# Design review: a minibinder against a Bacillota toxin-domain protein

The starting design was a 72-residue minibinder against a polymorphic toxin type 30 domain-containing protein from Bacillota.

Target sequence: MEILIRGTTVDDIISRVPAYAERRELIPVKGKVEAGFEYKWIQNEETWRVRVHGPDPTAIGSNARNNWIVRVQKGKKSLDSNGNWHTGGIYKKESPYYSEEIINDTHIPIQALRRII

Starting binder: MSRELEERAESFIDYLSEYSAGGKPPKDPEMERFFRENPEALEVLNELMLEMYGDGVDVEFDLENWRWREVR

The predicted pose of the binder on its target:
């Protein structure tokens, strides 16, 4: 997976997903994430997930709070905006890997829709 | 378990996983009600947490105390 550049469009993200991936719409949760989807597939015996969703006003991280974002996962690792993969331990306070800054950076701001004027 | 229950549990992982500090995500009345009414859906939630965020320490969601709890 190539490095995702901040401001990448939803169409660009979808173009990078294998054609055989299973797409699923996220169920709206009022006042939180109200729109989004996930692509899931297996590649080299690892589960890949690409999740795209709208702003969540209740999110701790500013990226997910203020923007449409994408999350990319390979197995149990999450991709940050610099192309680095992080263990699930970033989410666990008792883990030496815990990092609110990295949690925020694995939610990469994107442009969800094109505007037609 | 119905497809709808599975999909709803899967939609909630984004909220419950992002607040794993101390194991306690922010409490949400709608999610709490959902899992109280559909305790079988906790299995889907737990599987996703391990599949997506596992780090060698297994956890399960403790609905009564509203936290992720280590499983030995």
């Amino acid at each position: 997976m190539e490095i995702l550049i901040r401001g990448t469009t939803v169409d660009d993200i979808i173009s990078r997903v294998p054609a055989y991936a299973e797409r699923r719409e996220l169920i709206p949760v009022k006042g939180k994430v109200e729109a989004g989807f996930e692509y899931k597939w297996i590649q080299n015996e690892e589960t890949w997930r690409v999740r795209v969703h709208g702003p969540d006003p209740t999110a701790i991280g500013s990226n997910a709070r203020n923007n449409w974002i994408v999350r990319v996962q390979k197995g149990k690792k999450s991709l940050d905006s610099n192309g680095n993969w992080h263990t699930g331990g970033i989410y666990k306070k008792e883990s030496p890997y815990y990092s609110e800054e990295i949690i925020n950076d694995t939610h990469i701001p994107i442009q969800a829709l094109r505007r037609i004027i | 378990m119905s497809r709808e229950l599975e999909e709803r549990a899967e939609s909630f992982i984004d909220y419950l996983s992002e607040y794993s500090a101390g194991g306690k995500p922010p409490k949400d009345p709608e999610m709490e009600r959902f899992f109280r009414e559909n305790p079988e859906a906790l299995e889907v939630l737990n599987e996703l947490m391990l599949e997506m965020y596992g780090d060698g320490v297994d956890v399960e969601f403790d609905l009564e105390n509203w936290r992720w709890r280590e499983v030995r």

The binder's first helix lay along the target's Arg24, Ile27, Val29 and Arg51, and the following loop reached the target's Thr58 and Tyr91. Its third helix and the loop beyond met the target's Arg49, Gln73 and Lys92. All structures and binding effects here were computed, not measured in a laboratory. Each step modified the incumbent, the best design up to that point.

Step 1. Glu7Asp, Glu18Gln, Ala21Leu and Gly22Ser came together. Glu18 had hydrogen-bonded to the target's His107 but sat near its like-charged Asp56, and Ala21 had paired backbones with its Tyr91; the other two made only glancing contact. The set was predicted to improve binding and became the incumbent. Asp7 formed a salt bridge with the target's Arg24, Leu21 packed against its Tyr91, and Ser22 hydrogen-bonded to its Lys93 backbone and Glu94. Gln18 may have relieved repulsion, though no substitution could be credited alone.

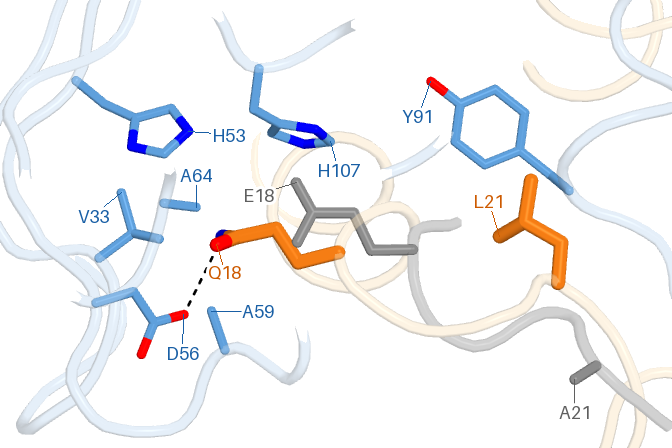
Glu18Gln and Ala21Leu near the target's Asp56, Tyr91 and His107, with old side chains gray, new ones orange and target residues blue. Only one of the repeated predictions is pictured each time, with dashes for its possible hydrogen bonds; the discussion ignores those that don't recur across predictions.

Step 2. Ser11Met and Leu21Tyr replaced a serine bonded to the target's Ile27 backbone and the leucine against its Tyr91. The prediction was strongly affinity-reducing. No reliable binding mode emerged; either larger side chain might have crowded its site.

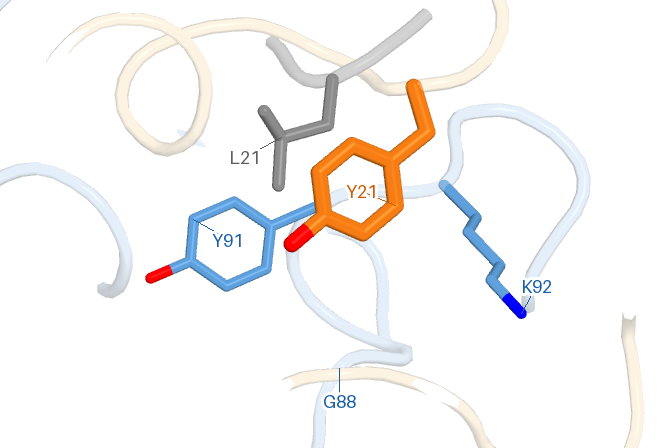
Leu21Tyr beside the target's Gly88, Tyr91 and Lys92.

Step 3. Arg3Tyr, Tyr19Asp, Ser20Val and Ser22Tyr altered residues that had contacted, respectively, the target's Glu22, Thr58 and Ile60, Tyr98, and Lys93 and Glu94. Against the incumbent, they lowered predicted affinity sharply. The binder sat differently, with Asp19 and Val20 lacking stable contacts and Tyr22 against the target's Tyr91 and Lys92. Disrupting several loop anchors at once was a plausible cause.

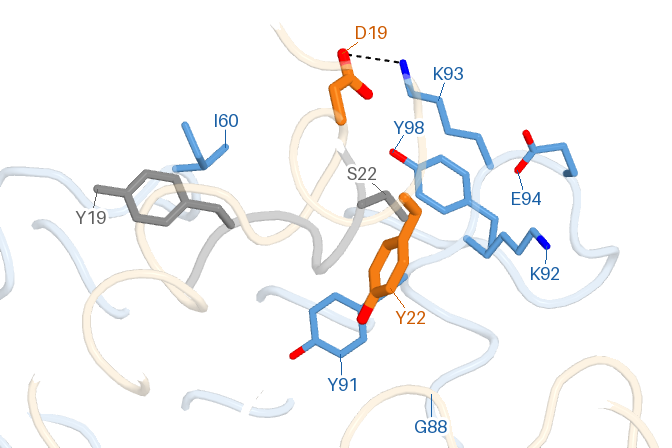
Ser22Tyr and Tyr19Asp with the target's Ile60, Tyr91, Lys92 and Glu94.

Step 4. Tyr15Trp changed a first-helix residue resting on the target's Val29 and Lys32. It was flagged as a predicted affinity gain and carried forward. Tryptophan kept both contacts and added the target's Val33, suggesting that the broader ring covered this largely nonpolar patch better.

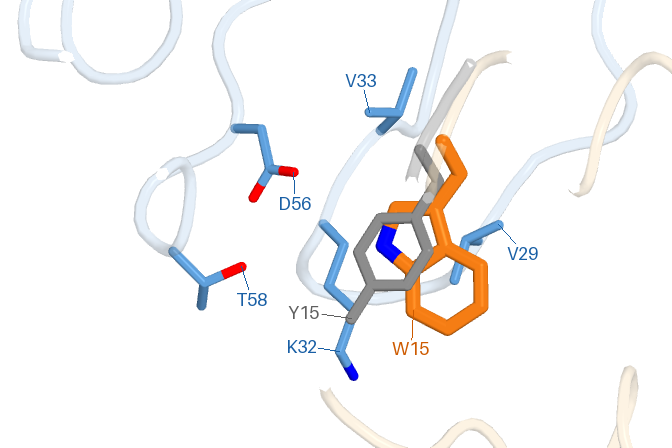
Tyr15Trp with the target's Val29, Lys32 and Val33.

Step 5. Leu21Pro replaced the loop residue that packed against the target's Tyr91 and paired with its backbone. Modelled affinity declined steeply from the incumbent. The binder could not be placed reliably. Proline lacks an amide hydrogen and restricts the backbone, either of which could have broken the pairing.

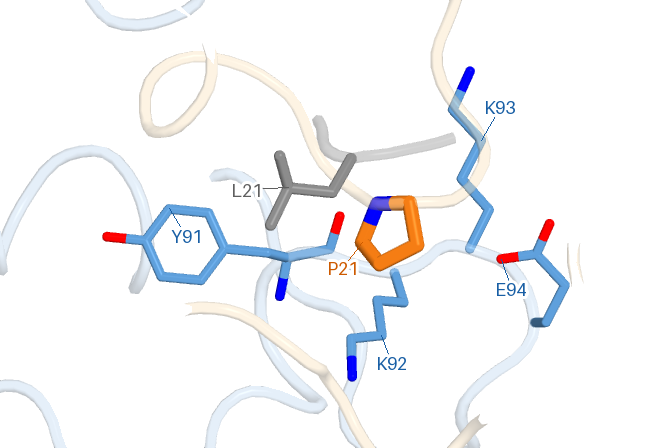
Leu21Pro, laid onto the incumbent's pose, near the target's Tyr91, Lys92, Lys93 and Glu94.

Step 6. Gln18Asp, Ser20Ala, Met52Leu and Val57Ala were combined. The old residues had touched, respectively, the target's Val33, Ile60 and His107; Tyr98; Arg49 and Gln73; and Lys92, Glu94 and Ser95. The variant showed a large loss of predicted affinity, with no dependable placement. Returning an acid near the target's Asp56 was one possible cause among several.

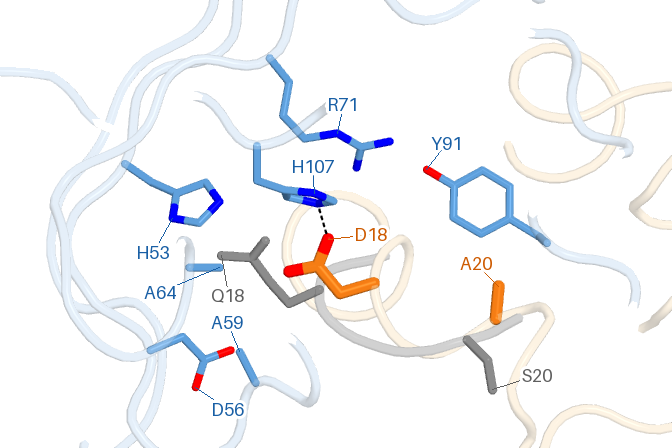
Gln18Asp and Ser20Ala with the target's His53, Asp56, Tyr91 and His107.

Step 7. Leu21Tyr, Pro26Glu, Leu48Val and Glu51Gln followed. Leu21 had held the target's Tyr91, and Glu51 its Thr47 and Arg49; the other two were marginal. The combination was expected to impair binding severely, and no convincing complex formed. Tyr21, shared with step 2, was suspect but never isolated, and neutralizing Glu51 also removed a salt-bridge partner.

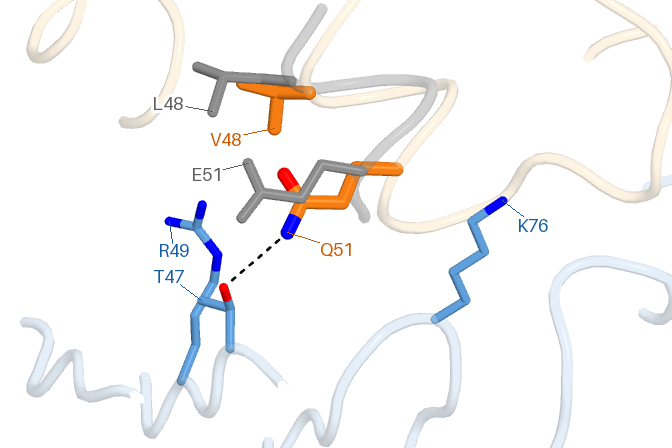
Glu51Gln and Leu48Val near the target's Thr47, Arg49 and Lys76.

Step 8. Tyr19His and Asp28Tyr changed loop residues lying on the target's Thr58 and Ala59, and on its Val29, respectively. The pair was computed to be strongly affinity-reducing. His19 still bonded to the target's Thr58 but no longer packed on its Ala59. Tyr28 stayed on the target's Val29, while the binder's Trp15 lost that contact and Ser11 lost its backbone bond. The first helix may have become less well seated.

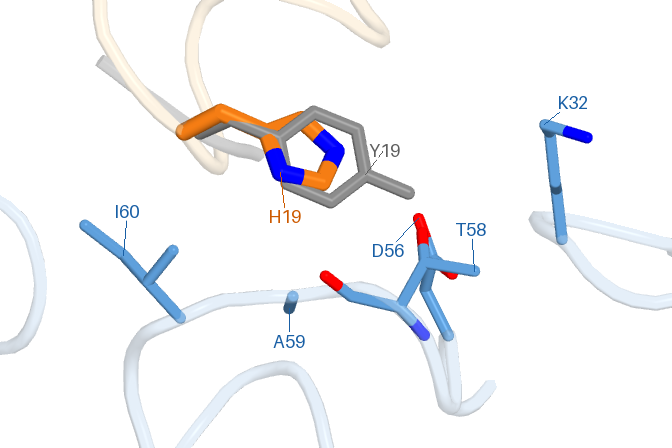
Tyr19His beside the target's Thr58, Ala59 and Ile60.

Step 9. Gln18Ile replaced a residue that touched the target's Val33 and hydrogen-bonded to its His107 and Ile60 backbone. It lowered predicted affinity far below the incumbent's. Isoleucine packed against the target's Asp56, Ala59 and His107 without those bonds. Covering polar groups with hydrocarbon was probably costly; with the glutamate and aspartate variants, this suggested a preference for a neutral, polar side chain.

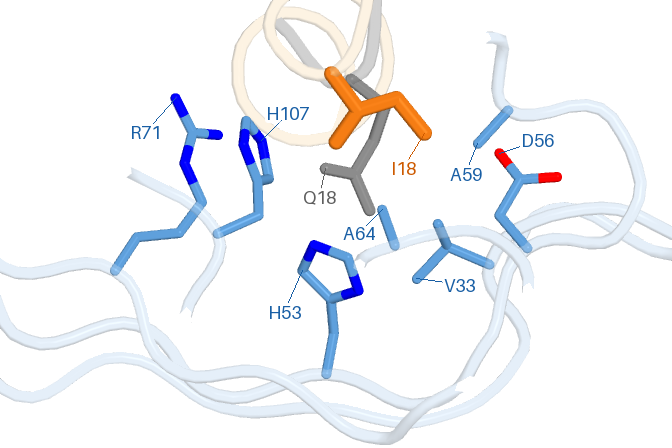
Gln18Ile among the target's Asp56, Ala59 and His107.

Step 10. Asp7Glu, Ser17Gly, Val57Glu and Glu70Arg were made together. Asp7 had touched the target's Arg24, Ser17 its Arg71 and Tyr91, Val57 its Lys92, Glu94 and Ser95, and Glu70 its like-charged Glu94. The set was flagged for a large predicted affinity loss. The binder shifted, and although Glu57 formed a salt bridge with the target's Lys92, Gly17 and Arg70 held no lasting contacts. Glycine may also have loosened the first helix.

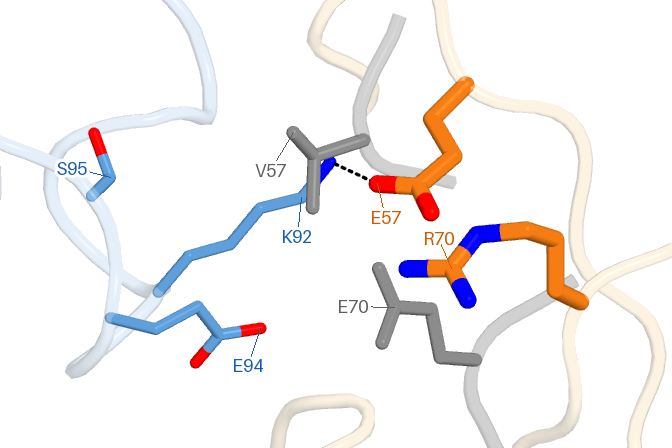
Val57Glu and Glu70Arg near the target's Lys92, Glu94 and Ser95.

Step 11. Phe12Tyr and Leu45Phe changed residues in the first and third helices, neither in stable contact with the target. Modelled affinity improved over the incumbent, and both were kept. Tyr12 packed against the target's Val29, while Phe45 stayed off the interface. The binder's Trp15 gained a hydrogen bond to the target's Asp56, and its Ser17 gained backbone bonds to the target's Arg71 and Tyr91. Either substitution might have settled the first helix.

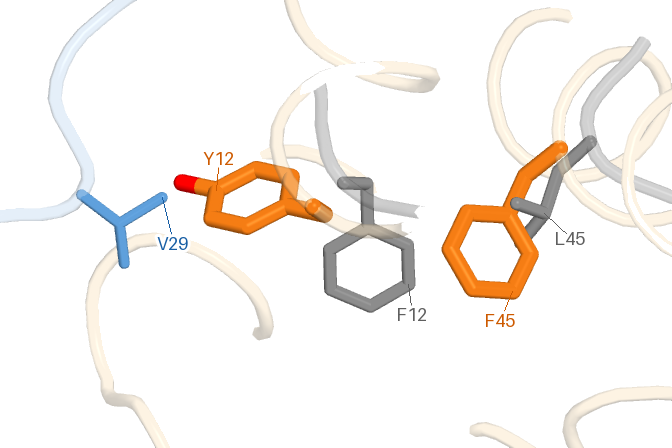
Phe12Tyr and Leu45Phe, with the target's Val29.

Step 12. Met52Gln changed a third-helix residue that lay on the target's Arg49 and bonded through its backbone to the target's Gln73. The variant showed essentially no change in predicted affinity, and the incumbent stayed. Glutamine kept both contacts and bonded to the target's Arg51, perhaps offsetting several hydrogen bonds lost from the first helix.

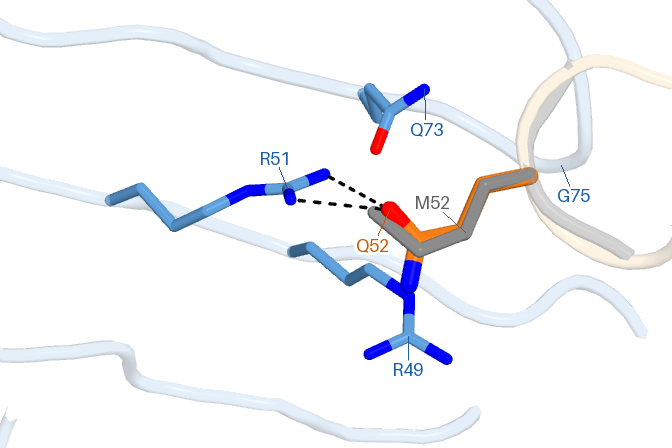
Met52Gln with the target's Arg49, Arg51 and Gln73.

Step 13. Met52Leu revisited the same methionine beside the target's Arg49 and Gln73. It was predicted to make little difference to binding and was not adopted. Leucine packed on both and retained the backbone bond, which may have mattered more than side-chain identity. It therefore seemed an unlikely sole cause of the loss in step 6.

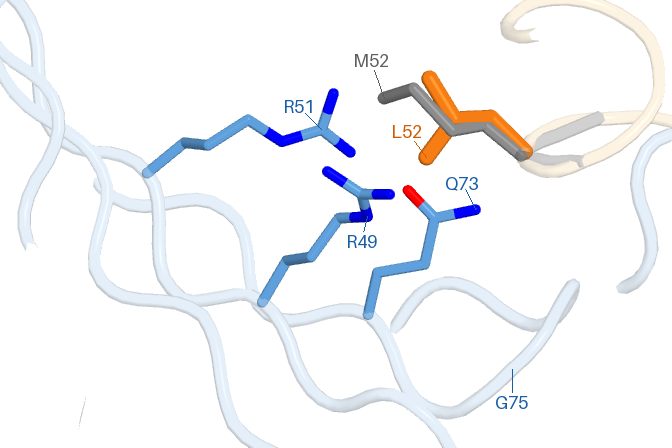
Met52Leu with the target's Arg49, Arg51 and Gln73.

Step 14. Glu10Asp accompanied Leu21Ala. Glu10 had formed salt bridges with the target's Arg24 and Arg49, near its Glu38, and Leu21 had packed on its Tyr91. The prediction was strongly affinity-reducing. Asp10 paired with the target's Arg24 and Arg51, while Ala21 kept the backbone bond but packed on the target's Tyr98 instead. Both shorter side chains could have contributed.

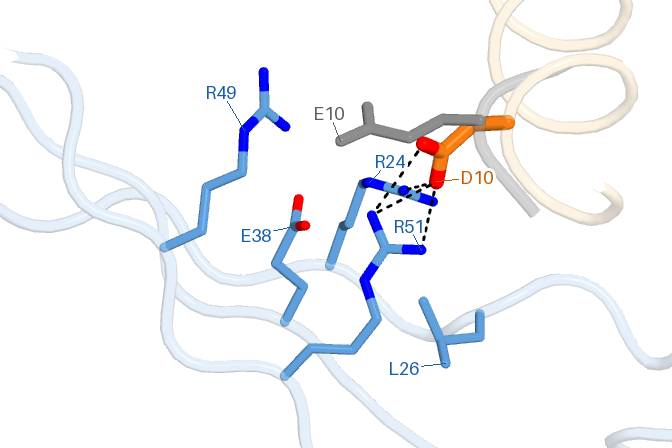
Glu10Asp among the target's Arg24, Glu38, Arg49 and Arg51.

Step 15. Glu10Asp alone shortened the acid bridging the target's Arg24 and Arg49. It lowered predicted affinity, though less than the preceding pair. Both salt bridges survived, so local contacts did not explain the loss, but the binder's Ser17 lost two backbone bonds, possibly through a small helix movement. The comparison implied that Leu21Ala had added to the damage in step 14.

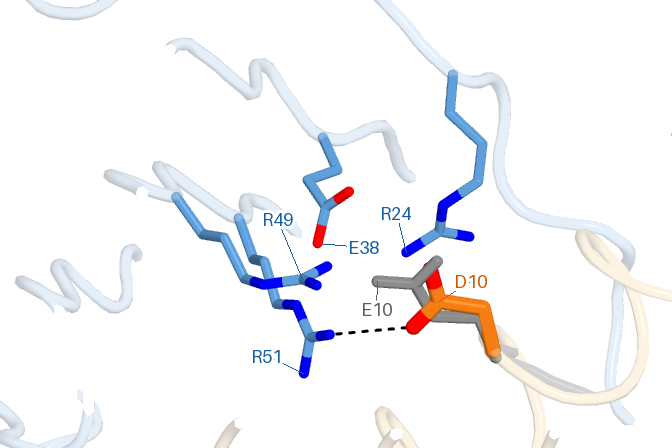
Glu10Asp with the target's Arg24, Glu38 and Arg49.

Step 16. Arg3Leu and Lys27Glu replaced an arginine salt-bridged to the target's Glu22 and a lysine that only grazed its Lys32. The pair was flagged as a predicted affinity loss and dropped. Leu3 made no stable contact, while Glu27 gained a backbone bond to the target's Lys32. The lost salt bridge was a plausible but unisolated cause.

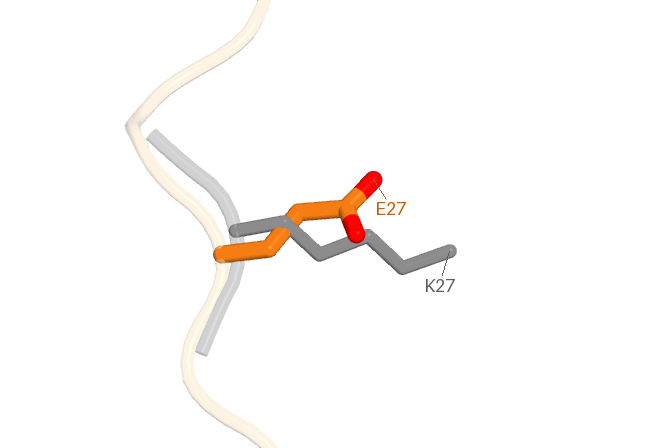
Lys27Glu, with no target residue close enough to be drawn.

The best design was the incumbent from step 11, carrying Glu7Asp, Phe12Tyr, Tyr15Trp, Glu18Gln, Ala21Leu, Gly22Ser and Leu45Phe. It was predicted to bind far better than the start, with a confidently modelled interface.

Final binder: MSRELEDRAESYIDWLSQYSLSGKPPKDPEMERFFRENPEALEVFNELMLEMYGDGVDVEFDLENWRWREVR

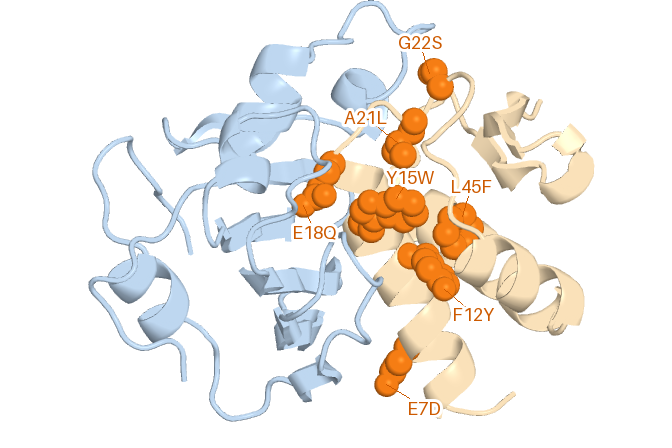
The final complex, with the target pale blue, the binder pale orange and side chains that differ from the start as orange spheres.

The predictions favored a first helix with acids facing the target's arginines, preferring glutamate to aspartate at binder position 10, and aromatics over the target's Val29, especially tryptophan at 15. Binder position 18 suited neutral, polar glutamine beside the target's Asp56, and position 21 suited leucine with its backbone free to pair with the target's Tyr91. Binder position 52 accepted methionine, glutamine or leucine.

Combined substitutions gave weaker support for keeping the binder's Arg3, Ser11, Tyr12, Ser17, Tyr19, Ser22, Glu51 and Val57. The predictions most clearly disfavored isoleucine at binder position 18 and proline at 21, and more tentatively acids at 18 and alanine or tyrosine at 21.